The target was a lipocalin/cytosolic fatty-acid binding domain-containing protein from Cucujiformia.

Target sequence, possibly a single domain: MVLIEGKYAHQKSENLDEYFKANGVPYIPRKMMCSTNPTVEISKSGDKWTITTTTMFRTVAYTFKLGEGYEEHMPGTVLKSTTTLEGDKLITVCVAPNGSETVRTYSFSDEGMILTYKHKESQQEAIRHFKRL

Starting nanobody, numbered sequentially along the chain: EVQLVESGGGLVQAGGFLRLSCELRGSTLINYIMAWFRQAPGKEREFVAGMNHEGLTAEFVKGRFTISRDNAKSTVYLQMSSLKPEDTAIYFCARVVPPPNSGIFDFEFYWGRGTQVTVSS

This is the structural model for those sequences.
Amino acid sequence: MVLIEGKYAHQKSENLDEYFKANGVPYIPRKMMCSTNPTVEISKSGDKWTITTTTMFRTVAYTFKLGEGYEEHMPGTVLKSTTTLEGDKLITVCVAPNGSETVRTYSFSDEGMILTYKHKESQQEAIRHFKRL
Amino acid sequence: EVQLVESGGGLVQAGGFLRLSCELRGSTLINYIMAWFRQAPGKEREFVAGMNHEGLTAEFVKGRFTISRDNAKSTVYLQMSSLKPEDTAIYFCARVVPPPNSGIFDFEFYWGRGTQVTVSS
């Protein structure tokens, strides 16, 4: 129904600073990340999905099959992530080795994409709004 | 030796304009991520704007400050507009080296000496 594949450009964000702070991000990197304007590209080849995020600092891409675990590498840790498709939404659940959990929800519409972040322990949430290119 | 030399600071009235320059001496900008930070007395040094070699930017003071670069002159600029007294700070140029993976904790910074900007009411 709604087209998911495509490129999305950042428009605005809400509560990112508090979300990153709850996740333990130090002051300088936190402010730098809040100031970025990511481009997100979502593509599919066969049963594999790729989500590529580009900022001024780096390009990060993760390729996965729906429902199958994959690794997201962070400094000092590796997250076990699983992405599912539910209706018009891609939902990524990330679990750290200590069991802490974050969820990213990509919600698609004719206007673009809304990316919602949730840190389960703190209940902090943040939102990035993207326009479809 | 690679050096970052800021210039263009000074005293300016509220509502005014100023352009800061940061010259990289001893190397070229072509592959560098460059940024401006500022620090007011008693405050943490805060990110103002950054730009990578491909022209992608990030900005904290949206709509008022614009970062740009001139690779031929090995120079990065910060165009400041609609200046307010709260913009008063020492402005630092920096080369930013992100960590090799998706992490955000291990950024490395190479700082200039700074240039003072004072905005009077």

All structures and changes in binding described here were predicted by computation, and none was checked by experiment.

We began in the nanobody's CDR3 with I104F and F105Y. Ile104 had rested against the target's Val25 and Met33, and Phe105 against Gly24, Val25 and Pro26. The design ranked about the same, so the starting sequence remained the parent. Phe104 kept only Met33, while Tyr105 traded Gly24 for Pro29, perhaps an even exchange of nonpolar contacts.

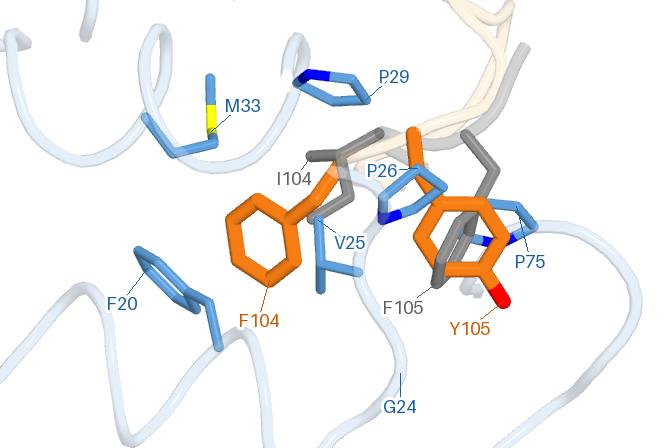
I104F and F105Y near target Val25, Pro26, Pro29 and Met33, with old side chains gray, new ones orange and target residues blue. Dashes in these pictures mark polar contacts in a single prediction; only those that persist from model to model count as bonds in the text.

Next came P99Q and F107H, also in CDR3. Pro99 had touched the target's Arg58, and Phe107 had lain against Pro29, Met32 and Phe57. The modelled interaction got far weaker, and the parent stayed. Neither new residue held a steady contact, and hydrogen bonds to target Arg58 and Tyr62 disappeared. Histidine was probably too polar for that greasy patch, though the glutamine may have contributed.

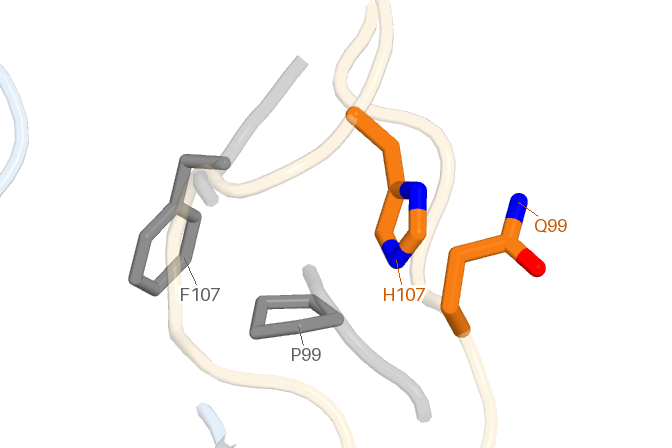
P99Q and F107H, with the old binder overlaid on the new pose and no target residue near enough to draw.

P98A and S102G trimmed two CDR3 side chains. Pro98 had sat against the target's Phe57, while Ser102 had touched Val60 and hydrogen-bonded to Tyr62 and the His73 backbone. The pair was predicted to boost binding, and this design became the parent. Ala98 now met target Arg58, which Gly102 only grazed. The binder's Ile104 moved from Val25 and Met33 to Val60, and its Phe105 reached Phe20. A more flexible loop may have settled into a fit worth more than the serine's hydrogen bonds.

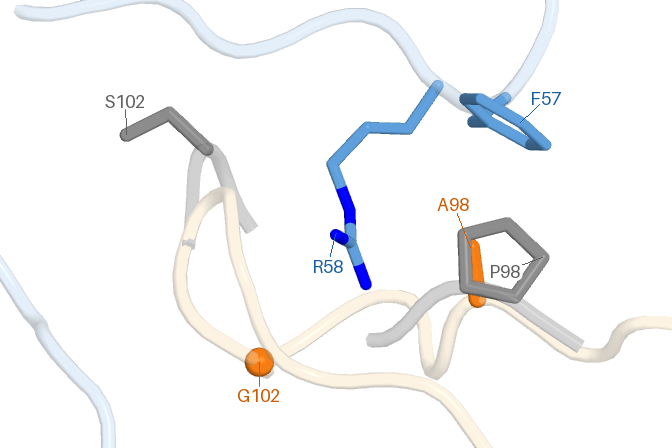
P98A and S102G near target Phe57 and Arg58, with the old binder overlaid on the new pose.

G103D and F107L followed. The backbone of Gly103 had hydrogen-bonded to the target's Arg58, and Phe107 had covered Pro29, Met32, Met33 and Phe57. This design ranked far worse and was dropped. Asp103 lay against target Pro75 without the Arg58 bond, and Leu107 retained only Met32. Leucine likely could not fill the ring's space, and a charged side chain may have disturbed the turn at 103.

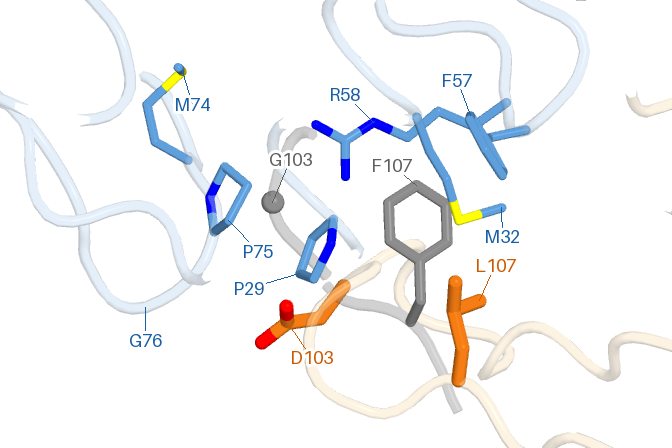
G103D and F107L among target Pro29, Met32, Phe57, Arg58 and Pro75.

We then tried A58N in CDR2 with A98W in CDR3. The binder's Ala58 had nestled against target Ser35, Thr36 and Met56, and its Ala98 against Arg58. Predicted binding was greatly diminished, so both alanines stayed. Asn58 gained a hydrogen bond to the Ser35 backbone, but Trp98 merely brushed Phe57 and Arg58, and the binder's Pro99 and Asp106 lost their backbone bonds to that arginine. The bulky indole may have pushed the loop out of position.

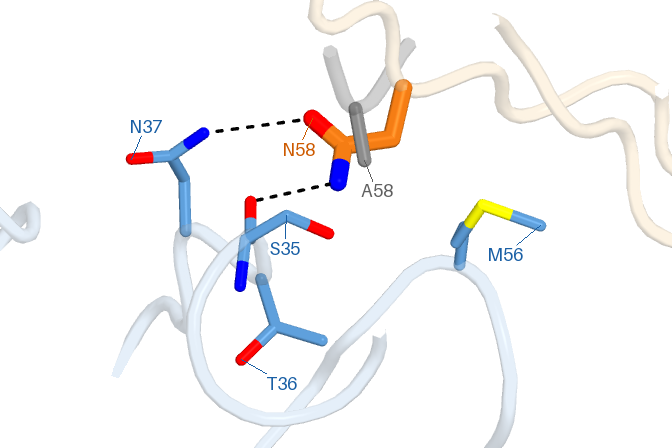
A58N beside target Ser35, Thr36, Asn37 and Met56.

I33W in CDR1 was paired with F109W in CDR3. Ile33 had leaned on the target's Phe57, and Phe109 on the helical Ile28 and Met32. The design ranked far worse than the parent and was set aside. No reliable pose emerged, so crowding by either tryptophan was only a guess.

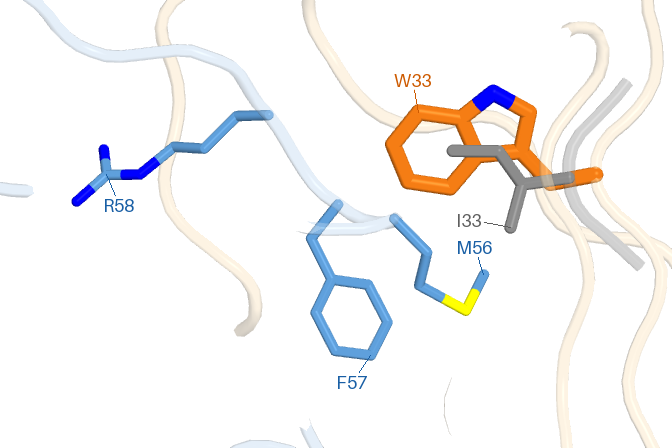
I33W near target Met56, Phe57 and Arg58.

The next design combined I33T and P99I. Ile33 had contacted the target's Phe57, and Pro99 had hydrogen-bonded to Arg58 through its backbone. Here the modelled interaction got stronger, giving a new parent. Both new residues preserved those contacts, while the binder's Gly102 added a backbone bond to Arg58 and its Ile104 and Phe107 closed against the same residue. Removing the proline may have let CDR3 wrap the arginine more snugly, although the threonine's share could not be separated.

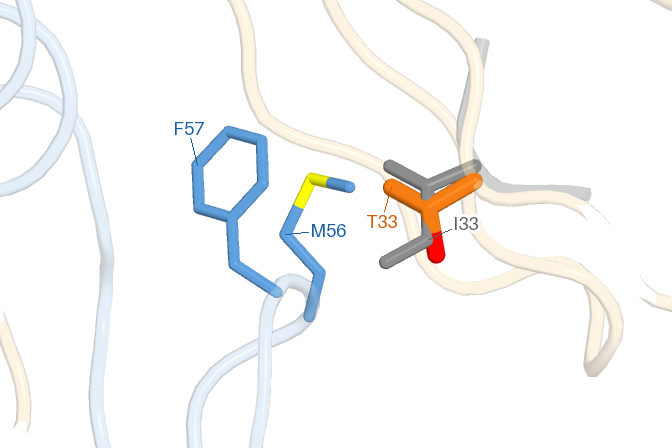
I33T beside target Met56 and Phe57.

Then came L56I in CDR2 and V96L in CDR3. Leu56 had scarcely reached the target's Met56, and Val96 had touched Phe57. The design ranked worse and was not kept. Yet Ile56 now pressed against Met56, and Leu96 added Met32 alongside Phe57. These extra contacts did not explain the decline.

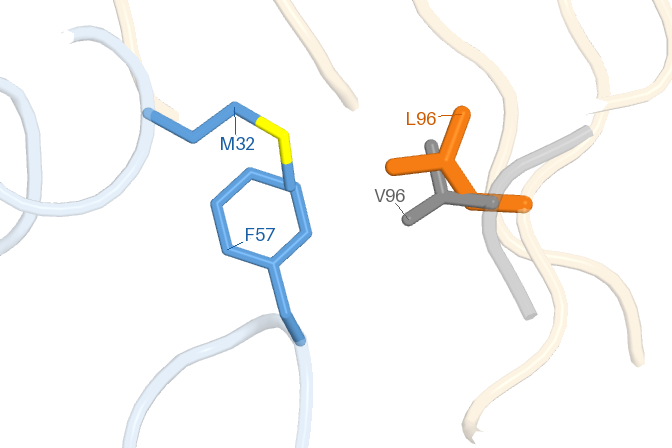
V96L near target Met32 and Phe57.

L56A was tested alongside a return to I104F. Leu56 had still only skimmed the target's Met56, while Ile104 had lain on Arg58 and Val60. Together the replacements were predicted to boost binding, and both were carried forward. Ala56 remained marginal, Phe104 settled on target Thr53 and Val60, and the binder's Phe105 gained Arg30. In the opening design, Phe104 had faced Met33 instead. The ring may have suited the strand surface now beneath it, though its partner replacement also differed.

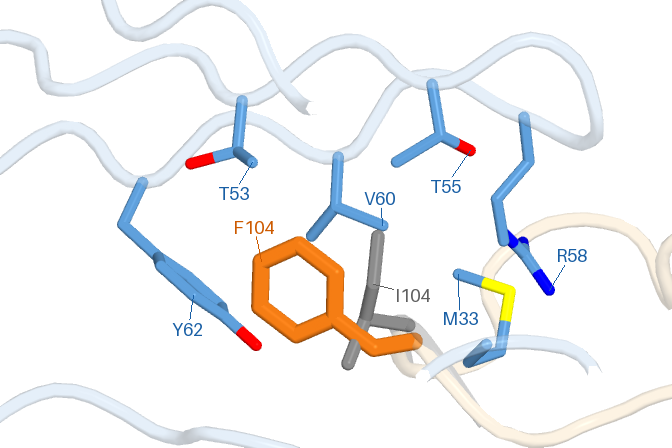
I104F among target Thr53, Thr55, Arg58, Val60 and Tyr62.

We next made D106L and F109W in CDR3. Asp106 had offered a backbone hydrogen bond to the target's Arg58, and Phe109 had rested on Ile28 and Met32. The modelled interaction became much weaker, leaving the parent in place. The complex could not be modelled with confidence. Leucine might have altered the loop's shape, or tryptophan might have been too large against the helix.

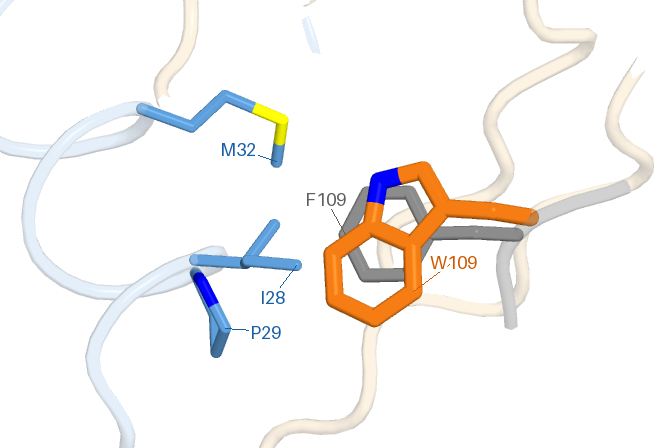
F109W near target Ile28, Pro29 and Met32, with the variant overlaid on the earlier pose.

G50N in CDR2 came with F105H in CDR3. Gly50 had hardly touched the target's Met56, whereas Phe105 had been surrounded by Phe20, Val25, Pro29, Arg30, Met33, Met74 and Pro75. This pair ranked far worse and was discarded. No dependable binding arrangement was found. A polar ring would plausibly be costly in that largely hydrophobic pocket, and asparagine may have lacked room at 50.

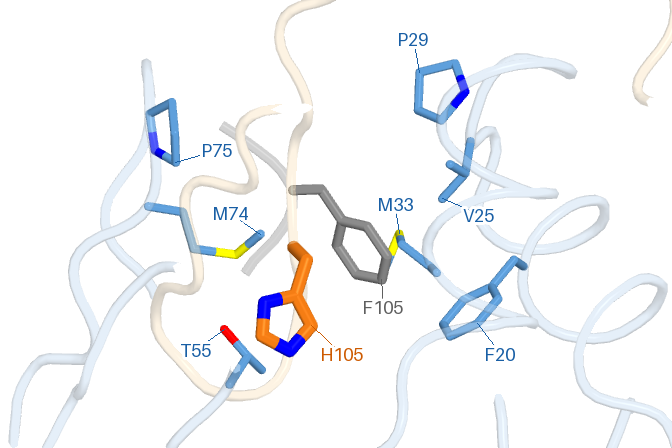
F105H among target Phe20, Val25, Pro29, Met33, Met74 and Pro75.

A98G and G103I shifted bulk within CDR3. Ala98 had touched the target's Arg58, and Gly103 had bonded to it through the backbone. The replacements were predicted to diminish binding sharply, and the parent was retained. The pose was too uncertain to read contacts from. As with aspartate earlier, a side chain at 103 may have obstructed a turn that needed glycine, though losing the methyl at 98 could also have mattered.

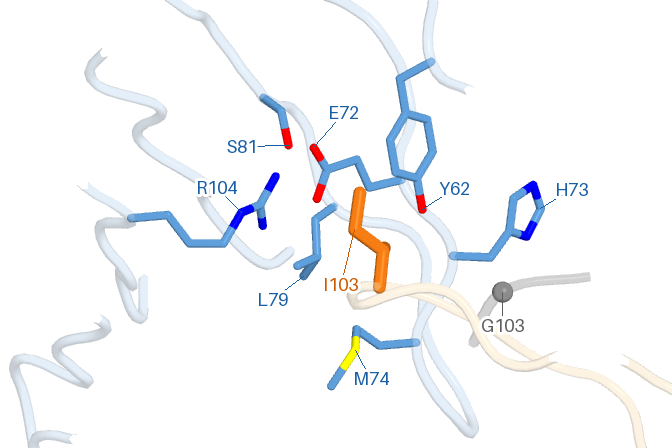
G103I near target Tyr62, Glu72, His73 and Met74, with the variant overlaid on the earlier pose.

A58K and F104K introduced lysines into CDR2 and CDR3. The binder's Ala58 had contacted target Met56, and its Phe104 had covered Thr53 and Val60. The resulting design ranked far worse, and neither lysine was kept. Its placement on the target was unresolved. Both charges replaced nonpolar contacts, and Lys104 might also have been repelled by the target's nearby Arg58.

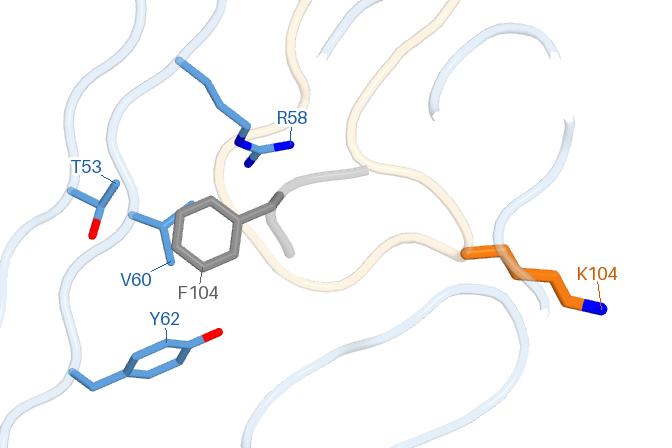
F104K near target Thr53, Arg58, Val60 and Tyr62, with the variant overlaid on the earlier pose.

L29I in CDR1 accompanied another F105Y. Leu29 had made no lasting target contact, while Phe105 had filled the pocket around target Phe20. The modelled interaction got weaker, so the parent stood. Ile29 also stayed clear of the target, Tyr105 lost Pro29 and Arg30, and the binder's Val96 lost Met32 and Phe57. The hydroxyl, apparently tolerated in the opening design's shallower position, may have fitted poorly once enclosed, though an indirect effect of L29I remained possible.

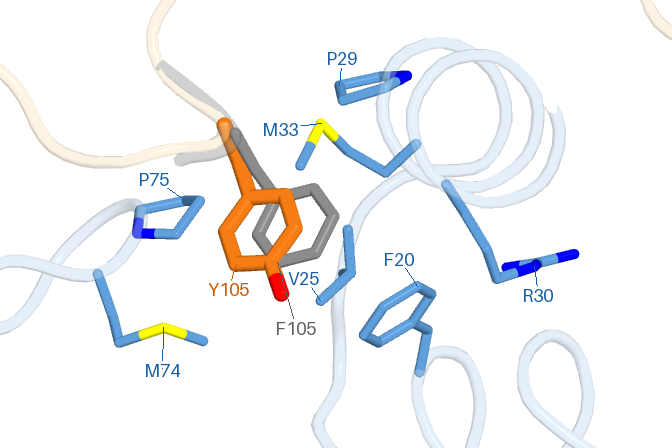
F105Y among target Phe20, Val25, Pro29, Arg30, Met33, Met74 and Pro75.

F105K was combined with F109W. Phe105 had occupied that same pocket, and Phe109 had lain on the target's Ile28 and Met32. Binding was predicted to diminish greatly, and the design was dropped. Again there was no trustworthy pose. Burying a lysine was probably unfavorable, and every design containing Trp109 had fared badly, although that replacement was never tested alone.

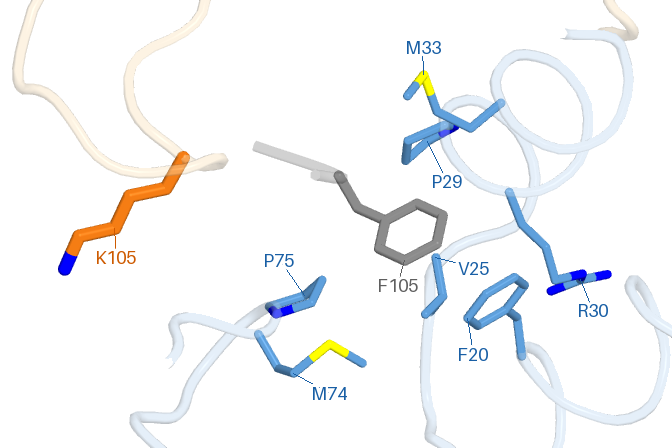
F105K among target Phe20, Val25, Met33, Met74 and Pro75, with the variant overlaid on the earlier pose.

The best design overall therefore carried I33T, L56A, P98A, P99I, S102G and I104F. It ranked far better than the start, and its interface was predicted with confidence.

Final nanobody: EVQLVESGGGLVQAGGFLRLSCELRGSTLINYTMAWFRQAPGKEREFVAGMNHEGATAEFVKGRFTISRDNAKSTVYLQMSSLKPEDTAIYFCARVVAIPNGGFFDFEFYWGRGTQVTVSS

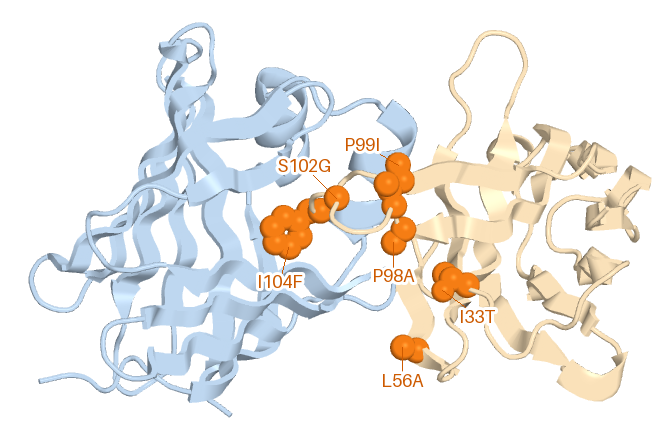
The final complex, with the target pale blue, the binder pale orange and side chains that differ from the start as orange spheres.

For this target, the predictions favored hydrophobic rings presented by a closely fitting CDR3. The binder's Phe105 filled the pocket lined by target Phe20, Val25, Met33 and Met74, and its Phe104 covered Thr53 and Val60. Binder Phe107 bridged target Met32, Met33, Phe57 and Arg58, while Phe109, helped by framework Phe37, Phe47 and Trp111, covered the helix around Ile28 and Met32. In CDR2, Asn52 hydrogen-bonded to the target's Met56 backbone.

The target's Arg58 was best served by backbone hydrogen bonds from binder positions 99, 102, 103 and 106. The favored loop had alanine at 98, isoleucine at 99 and glycines at 102 and 103, with modest side chains nearby at 33, 56, 58 and 96. Because replacements came in pairs, individual preferences remained inferences. With that caution, the predictions argued against polar or charged substitutes for the CDR3 phenylalanines, leucine at 107, any added side chain at 103, and tryptophan at 33, 98 or 109.